# Fitting an antibody Fv to an acidic site on a carrier domain

This site on a carrier domain-containing protein posed a mixed chemical problem. Its helices and adjoining loop carried many glutamates and aspartates, interspersed with aliphatic and basic residues. A binder had to cover the nonpolar parts without leaving charges stripped of water and unpaired.

Target sequence: MALTPHAAGRHRVRERRSATMSTAEEISTLLVANFGTDPLAIAPEVSLRHLRLDSLALEELRLIIEDRMGVDLDDVQLSSRDTVGRLVDLVHRKAAA

Starting Fv: VH: QVQLVQSGAEVKKPGSSVKVSCKASGGNFRRSLFSWVRQAPGQGLEWMGWIIPISGRTNYAQKFQGRVIITADESSNTAYMELNSLKSEDTAVYYCAKREKKKKKNSNSNRVGDDEIWGQGTMVTVSS VL: DIVLTQTPLSLPVSLGDQASISCRSSQSVLQSSGNSLLHWYLQKPGQSPKLLIYKISNRLSGVPDRFSGSGSGTDFTLKISRVEAEDLGVYFCSQEDPIFRETFGAGTKLELK

The predicted pose of the binder on its target:
Amino acid sequence: MALTPHAAGRHRVRERRSATMSTAEEISTLLVANFGTDPLAIAPEVSLRHLRLDSLALEELRLIIEDRMGVDLDDVQLSSRDTVGRLVDLVHRKAAA
Amino acid sequence: QVQLVQSGAEVKKPGSSVKVSCKASGGNFRRSLFSWVRQAPGQGLEWMGWIIPISGRTNYAQKFQGRVIITADESSNTAYMELNSLKSEDTAVYYCAKREKKKKKNSNSNRVGDDEIWGQGTMVTVSS
Amino acid sequence: DIVLTQTPLSLPVSLGDQASISCRSSQSVLQSSGNSLLHWYLQKPGQSPKLLIYKISNRLSGVPDRFSGSGSGTDFTLKISRVEAEDLGVYFCSQEDPIFRETFGAGTKLELK
Repeated sequence: MALTPHAAGRHRVRERRSATMSTAEEISTLLVANFGTDPLAIAPEVSLRHLRLDSLALEELRLIIEDRMGVDLDDVQLSSRDTVGRLVDLVHRKAAA
Repeated sequence: QVQLVQSGAEVKKPGSSVKVSCKASGGNFRRSLFSWVRQAPGQGLEWMGWIIPISGRTNYAQKFQGRVIITADESSNTAYMELNSLKSEDTAVYYCAKREKKKKKNSNSNRVGDDEIWGQGTMVTVSS
Repeated sequence: DIVLTQTPLSLPVSLGDQASISCRSSQSVLQSSGNSLLHWYLQKPGQSPKLLIYKISNRLSGVPDRFSGSGSGTDFTLKISRVEAEDLGVYFCSQEDPIFRETFGAGTKLELK
């Protein structure tokens, strides 16, 4: 299995993918699918700790996001105190680069 | 240079178990995903399961649930696949494959994804 | 489980021919994340499988541009514009879901006439 996480064909696809999921939707999907997170509990202001993601789970989450979304998070530190909204922002910026 | 070296060929009797090892040299063992895939002689590829060593989490194909145990030993950089209650139809080449976040190759090139590396395969023959 | 059906199972060619291999899935491989995680592998005789194309159409570095992948929904195609001797072997399509579970097609053997 080799997922090269890149990237949509066009800049427009990255910026305005109205027929595809937003970064927030993609992150929510990954949380539900991989960690069994209750989709109704996911909101921008909710901390990762509140979603019961401990430090090992956060390292796994980083791996999954990098693989599935084609981003490089090497220079990003994830903390259980980070909110879902901050995580989405960080990933969105890396995806837009 | 990342390499996966698997343990040698094995001949087993029906009803026994086999444990195949997959030693990784180089790369980041903890942040890898290790998959096991088998191939019966003259047949196609069949996914068995995976492990993510950093969390220890596993997932097994339904066909092998209850018979397969996949583990990882960080101290030796080795992943293992154990298949129990062997039958003749389990005769196959067993491959480990690793997906890892790739280090930047020459400079600041963005990592487009993980490099996928396969072991050389381990022939397991189950016969009376 | 998603079943991947490859056709043909055997594809005899002469060097220089164009080759086309079909992979049909039993249901859409478009994930809720927006990804279509449909991949193509080549296994040469006596070797482990090697990934050629990921996510329908993206060639890995080092894969010649004579290889191209296309498709959507349930129908996918790998094309080789001019077959060379190094291209002979068995081609597999694969798909994986959001939790990395994977299935493979049965394979298509590309061989000389």

All structures and binding changes here were computed, not measured. Numbering runs sequentially along each chain, without an antibody numbering scheme. Binder residues are marked VH or VL, and the parent sequence means the best design so far.

## Trial 1: VH Arg111

The model suggested that lysine in place of VH Arg111, in CDR-H3, loosened binding relative to the parent sequence. The arginine had no consistent target partner and the variant could not be placed reliably, so the contacts did not explain the loss.

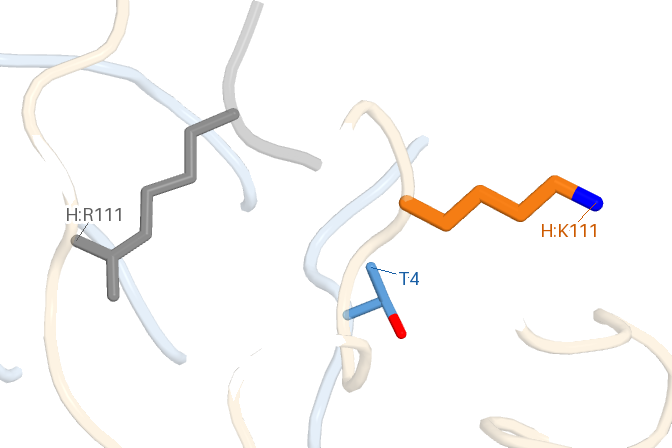
Lysine in place of VH Arg111 on the parent pose, with the old side chain gray, the new one orange and target Thr4 blue. In every panel, a dashed line is a polar contact in that particular model; some don't hold up in repeat predictions, and the text doesn't count them.

## Trial 2: VH Ile52 and VL Asp97

The variant with asparagine in place of VH Ile52 and glutamine in place of VL Asp97 was predicted to bind more weakly. The CDR-H2 isoleucine had rested against target Glu60, while the CDR-L3 aspartate's backbone had hydrogen-bonded to target Arg68. No dependable pose emerged, and either edit could have been responsible.

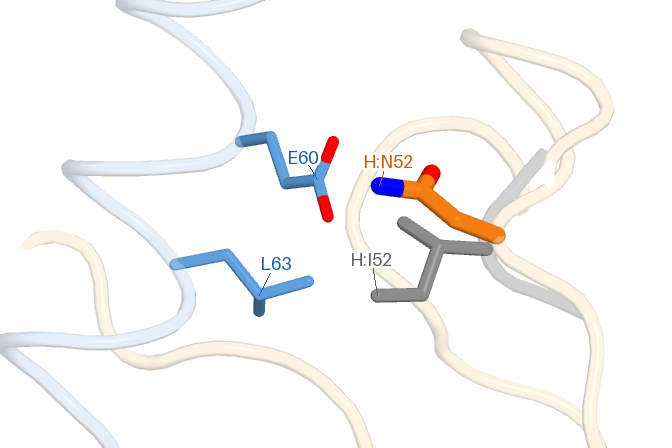
Asparagine in place of VH Ile52 on the parent pose, with target Glu60 and Leu63.

## Trial 3: VL Ile99

With serine in place of VL Ile99, in CDR-L3, computed binding came out far stronger than for the parent sequence. Isoleucine had touched target Ala33 and Asn34; serine kept only Ala33. The pose shifted: VH Ile52 moved from target Glu60 to Leu63, VH Ser55 reached target Leu56, and VL Asn35 hydrogen-bonded to target Glu26. The smaller side chain probably let the Fv settle more favorably. This variant became the parent sequence.

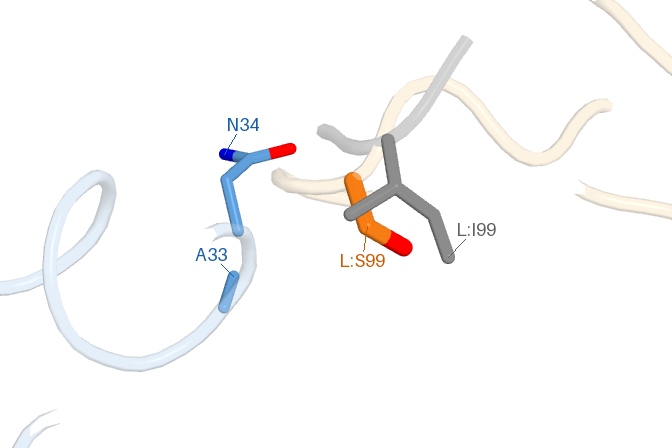
Serine in place of VL Ile99, with target Ala33 and Asn34.

## Trial 4: VH Ile54 and Asn110

The variant with valine in place of VH Ile54 and glutamine in place of VH Asn110 was expected to bind about as well as the parent sequence, which was kept. Valine preserved the CDR-H2 contact with target Glu59. In CDR-H3, glutamine lost a backbone hydrogen bond to target Asp72 and packing against Lys94 and Ala97. A new bond from VH Arg111 to the target Asp67 backbone may have compensated.

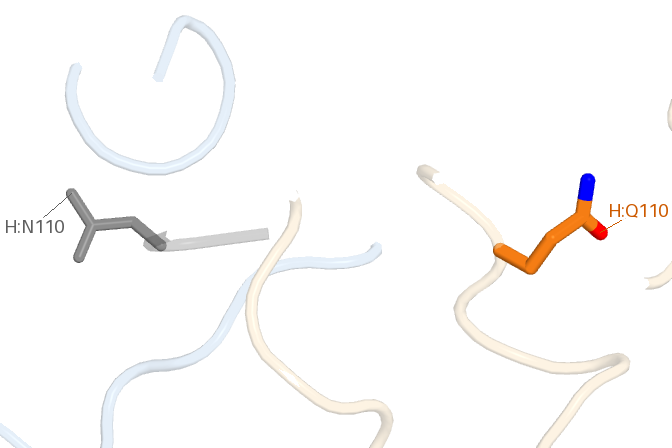
Glutamine in place of VH Asn110, with the parent overlaid on the new pose.

## Trial 5: VL Gln31

For leucine in place of VL Gln31, in CDR-L1, predicted affinity stayed level. Although the pose shifted, both side chains only grazed target Thr29, suggesting that polarity mattered little at this edge. The edit was not kept.

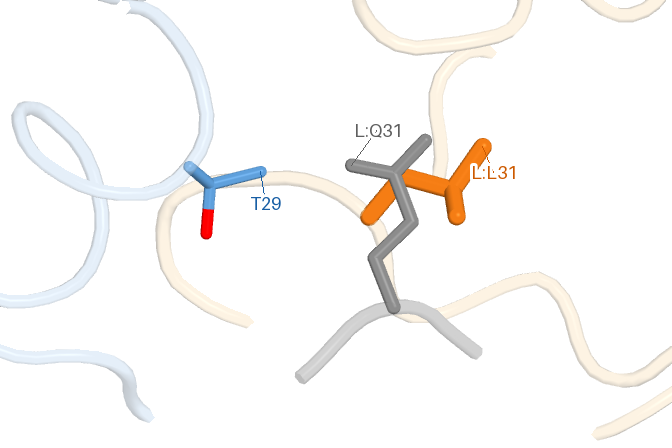
Leucine in place of VL Gln31, with target Thr29.

## Trial 6: VL Phe100

Leucine went in place of VL Phe100, and modeled binding deteriorated sharply. The CDR-L3 ring had lain against target Ile64, Asp67 and Arg68, whereas leucine missed Arg68. In the shifted pose, VL Glu96 lost its salt bridge to that arginine, and VH Lys101 lost its packing against target Glu66. Hydrophobicity alone seemed insufficient; the broad aromatic face probably helped keep the surrounding contacts aligned.

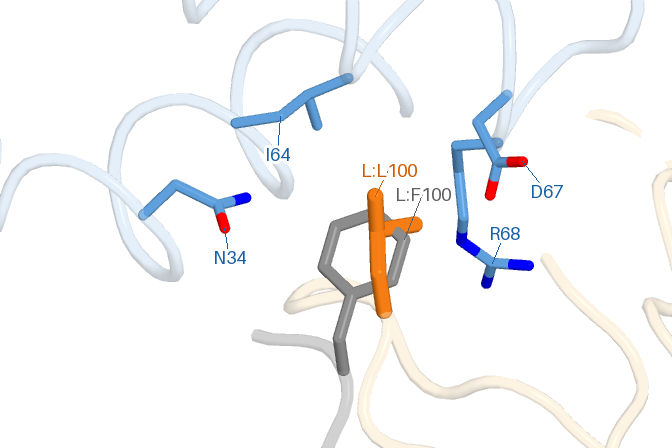
Leucine in place of VL Phe100, with target Asn34, Ile64, Asp67 and Arg68.

## Trial 7: VH Arg111 and VL Phe100

Modeling suggested that glutamine in place of VH Arg111, with leucine in place of VL Phe100, greatly loosened binding. In the parent sequence, the arginine now hydrogen-bonded to the target Ala95 backbone. The variant had no trustworthy pose. Since leucine alone had been very costly, glutamine's share remained unclear.

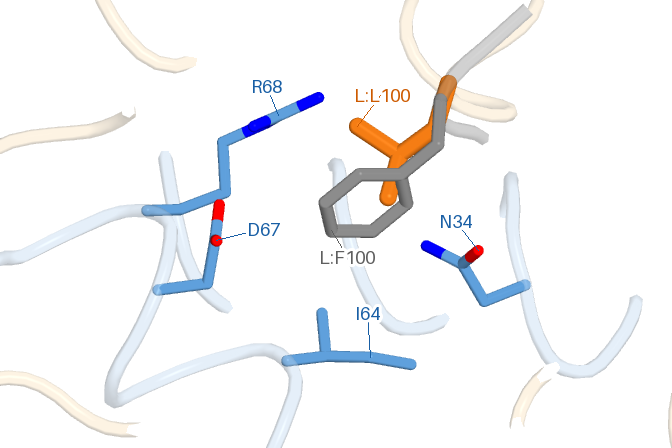
Leucine in place of VL Phe100 on the parent pose, with target Ile64, Asp67 and Arg68.

## Trial 8: VH Arg111 and VL Phe100

All told, the variant with proline in place of VH Arg111 and glycine in place of VL Phe100 was predicted to bind far more weakly. Its placement was uncertain. Glycine removed the ring that had covered target Ile64, Asp67 and Arg68, while proline could not donate arginine's hydrogen bond and may have distorted CDR-H3.

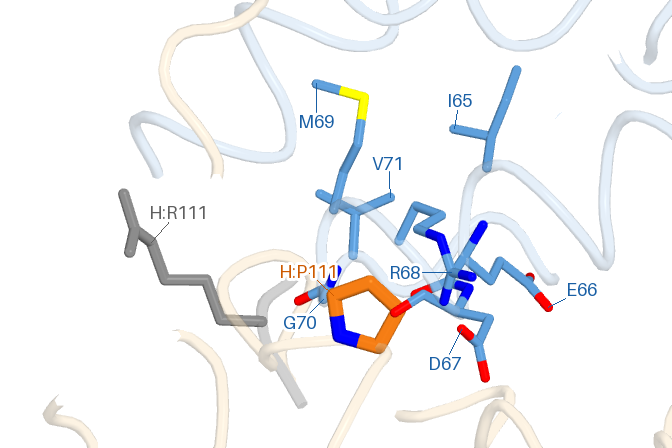
Proline in place of VH Arg111 on the parent pose, with target Ile65 through Val71.

## Trial 9: VL Glu96, Pro98 and Phe100

With arginine in place of VL Glu96, serine in place of VL Pro98 and lysine in place of VL Phe100, computed binding came out weaker. Glutamate had paired with target Arg68; arginine paired with target Asp67 instead but brought like charge near Arg68, and VH Arg99 lost its own bridge to Asp67. As the pose shifted, serine traded proline's contacts with target Thr29, Ala33 and Asn34 for Glu26 and Leu30, and lysine left the ring's site for target Ala33. Gains elsewhere, including VH Trp50 against target Ile64, apparently fell short.

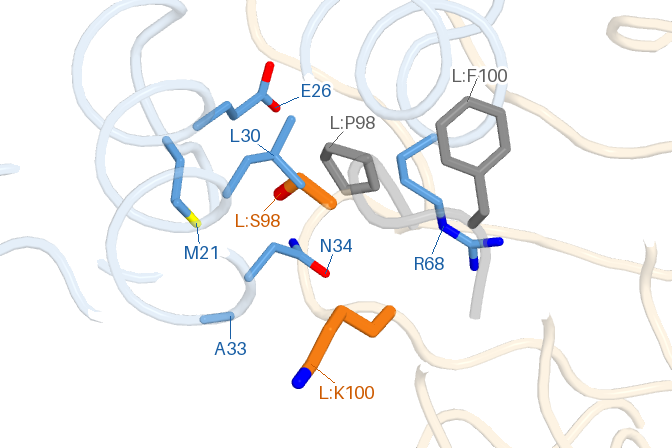
Serine and lysine in place of VL Pro98 and Phe100, with the parent overlaid on the new pose near target Glu26, Leu30, Ala33 and Arg68.

## Trial 10: VH Ser109 and VL Gln31

The variant with threonine in place of VH Ser109 and proline in place of VL Gln31 was expected to bind about as well. Threonine lost serine's glancing CDR-H3 contact with target Ala97, and proline brushed target Ala19 and Met21 instead of Thr29. CDR-L1 also let go of target Glu26, apparently at little cost. Neither edit was kept.

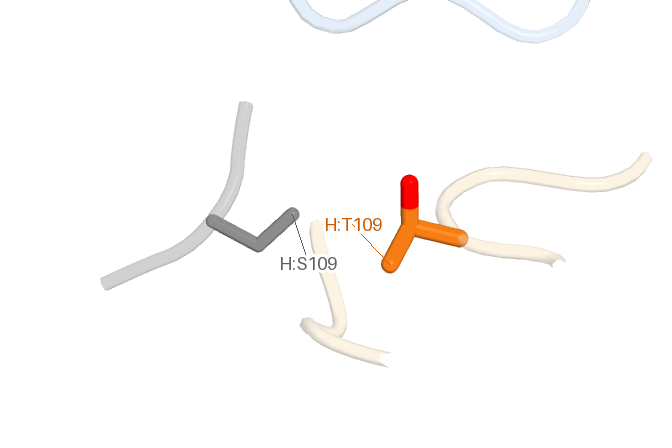
Threonine in place of VH Ser109, with the parent overlaid on the new pose.

## Trial 11: VH Ile52, VL Leu37 and VL Phe100

For aspartate in place of VH Ile52, glycine in place of VL Leu37 and lysine in place of VL Phe100, predicted affinity fell steeply. The isoleucine had contacted target Leu63, and both VL residues had lain against target Arg68. No reliable pose resulted. Lost nonpolar packing was a plausible cause, as was repulsion from target Glu60 and Arg68.

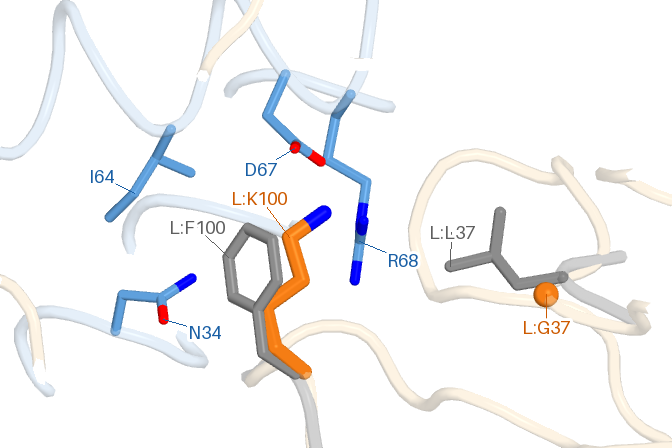
Lysine and glycine in place of VL Phe100 and Leu37 on the parent pose, with target Ile64, Asp67 and Arg68.

## Trial 12: VH Ile54 and Arg111

Threonine went in place of VH Ile54 and tryptophan in place of VH Arg111, and modeled binding deteriorated. Threonine gave up packing against target Glu59 and only skimmed Leu56. Tryptophan exchanged the hydrogen bond to target Ala95 for contact with Gly70 and Val71. Either trade could have caused the decline.

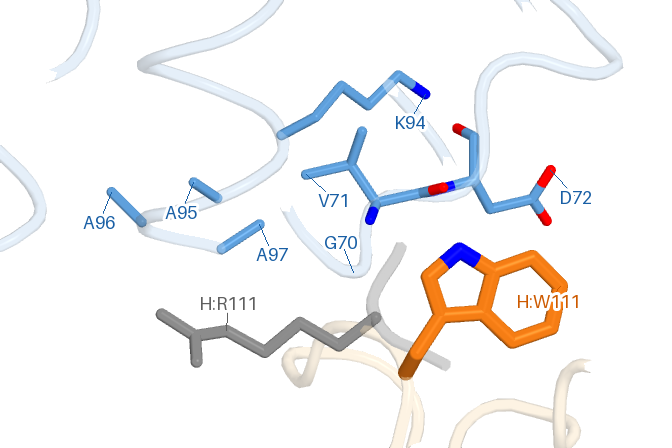
Tryptophan in place of VH Arg111, with target Gly70, Val71 and Ala95.

## Trial 13: VH Val112

The modeled complex suggested that isoleucine in place of VH Val112, in CDR-H3, left binding essentially unchanged. Both residues touched target Gly70 and shared a backbone hydrogen bond with it. Isoleucine also reached target Glu66, Val71 and Asp72 without benefit, so the backbone pairing may have mattered more. Valine stayed.

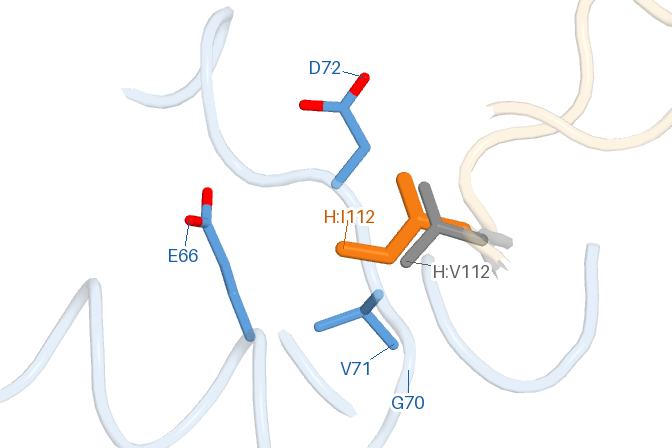
Isoleucine in place of VH Val112, with target Glu66, Gly70, Val71 and Asp72.

## Trial 14: VL Ser99

The variant with asparagine in place of VL Ser99 was predicted to bind more weakly. Contact with target Ala33 persisted, but VH Ile52 regained target Glu60 and VH Ser55 lost target Leu56, partly reversing trial 3. With both isoleucine and asparagine trailing serine, small size seemed more important here than polarity.

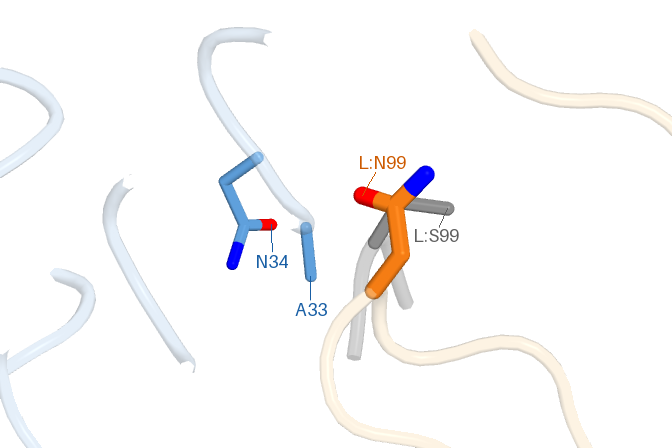
Asparagine in place of VL Ser99, with target Ala33 and Asn34.

## Trial 15: VH Ile52 and Ser55

With phenylalanine in place of VH Ile52 and threonine in place of VH Ser55, computed binding came out stronger. Where isoleucine had touched target Leu63, the ring spanned Glu60 and Ile64. Threonine retained serine's packing against target Leu56 and Glu60 and its hydrogen bond to Glu60. VH Arg31 also reached target Leu63, and VH Arg57 reached target Asn34. Fuller coverage of the helix by CDR-H2 probably helped, though neither edit was tested alone. Both entered the parent sequence.

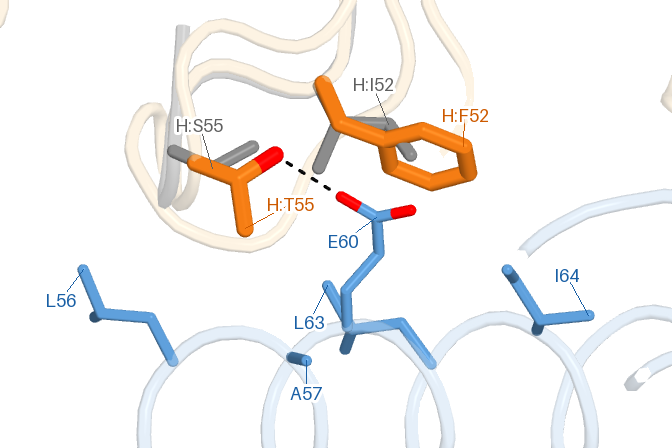
Phenylalanine and threonine in place of VH Ile52 and Ser55, with target Leu56, Glu60, Leu63 and Ile64.

## Trial 16: VH Ile54, Arg111 and Asp114

The variant with valine in place of VH Ile54, lysine in place of VH Arg111 and serine in place of VH Asp114 was expected to bind better. Valine kept target Glu59 and Glu60 but ceded Leu63 to VH Phe52. In this parent sequence, neither replaced CDR-H3 residue had a steady partner; lysine now bonded to the target Ala95 backbone, and serine grazed target Asp67. Target Asp72 gained a salt bridge from VH Lys103 and a backbone bond with VH Asn110.

Removing a negative charge near this acidic surface may have helped, but no edit could be credited separately, and the lysine alone had hurt in trial 1. All three were carried forward.

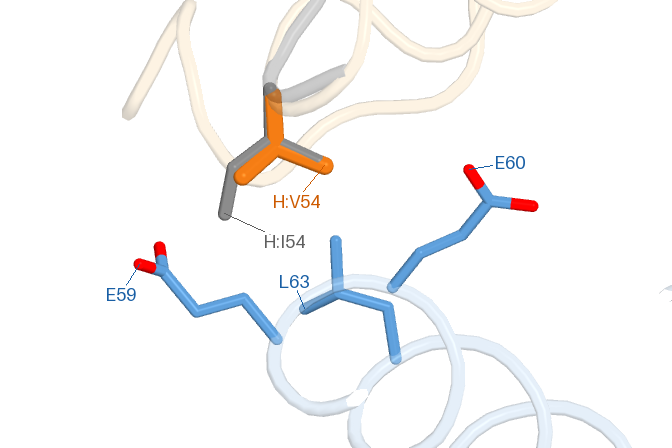
Valine in place of VH Ile54, with target Glu59, Glu60 and Leu63.

## Trial 17: VH Arg31 and VL Phe100

For valine in place of VH Arg31 and aspartate in place of VL Phe100, predicted affinity fell far below that of the parent sequence. In CDR-H1, valine kept target Leu63 and escaped the like charge of Arg62, but forfeited salt bridges to Glu66 and Asp74. Aspartate paired with target Arg68, yet lost the ring's packing and sat near the negative Asp67. The pose shifted, and both edits may have contributed.

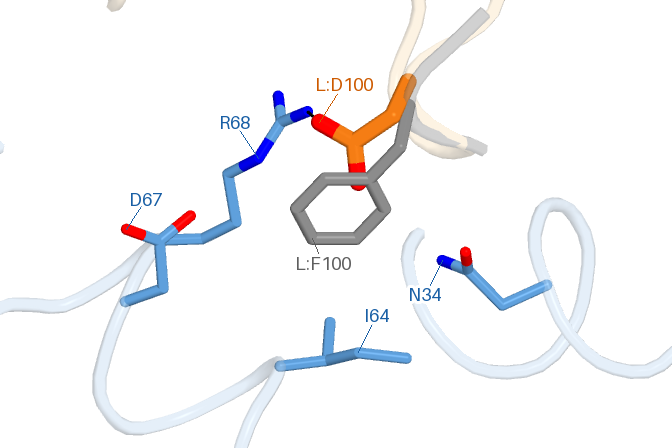
Aspartate in place of VL Phe100, with target Asn34, Ile64, Asp67 and Arg68.

## What the target wanted from a binder

The best design came from trial 16 and was predicted to bind far better than the start, with a confidently modeled interface. It combined VL Ser99 with VH Phe52, Val54, Thr55, Lys111 and Ser114.

Final Fv: VH: QVQLVQSGAEVKKPGSSVKVSCKASGGNFRRSLFSWVRQAPGQGLEWMGWIFPVTGRTNYAQKFQGRVIITADESSNTAYMELNSLKSEDTAVYYCAKREKKKKKNSNSNKVGSDEIWGQGTMVTVSS VL: DIVLTQTPLSLPVSLGDQASISCRSSQSVLQSSGNSLLHWYLQKPGQSPKLLIYKISNRLSGVPDRFSGSGSGTDFTLKISRVEAEDLGVYFCSQEDPSFRETFGAGTKLELK

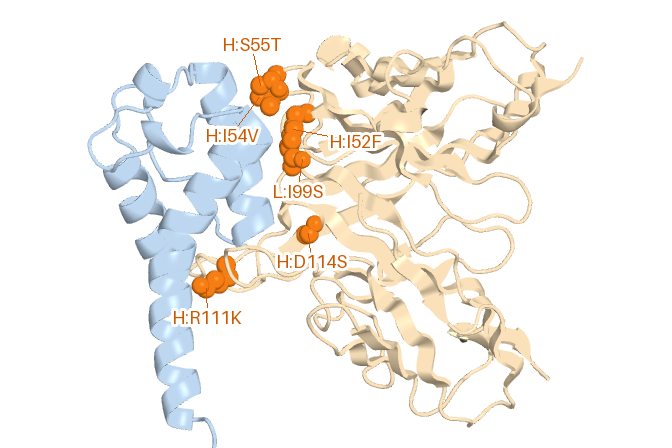
The final complex, with the target pale blue, the binder pale orange and side chains that differ from the start as orange spheres.

In VL, the predictions favored a small serine at position 99, beside target Ala33, and an aromatic phenylalanine at position 100, across target Ile64, Asp67 and Arg68. Single edits supported both preferences. VL Leu37, Glu96 and the Asp97 backbone completed the setting for target Arg68.

In VH, where the evidence came mostly from combined edits and contacts, they favored nonpolar side chains at positions 52 and 54 against the target helix, with a hydroxyl at 55 for target Glu60. Around these, VH Arg30, Arg31, Arg57, Arg99, Lys101 and Lys103 met the target's carboxylates, while the backbones of VH Asn110 and Val112 paired with target Asp72 and Gly70.

The predictions argued against enlarging VL Ser99 or removing the VL Phe100 ring and, less certainly, against polar residues at VH 52 and 54 or losing the charge of VH Arg31. The edits tried at VL 31 and VH 109 and 112 offered no computed gain.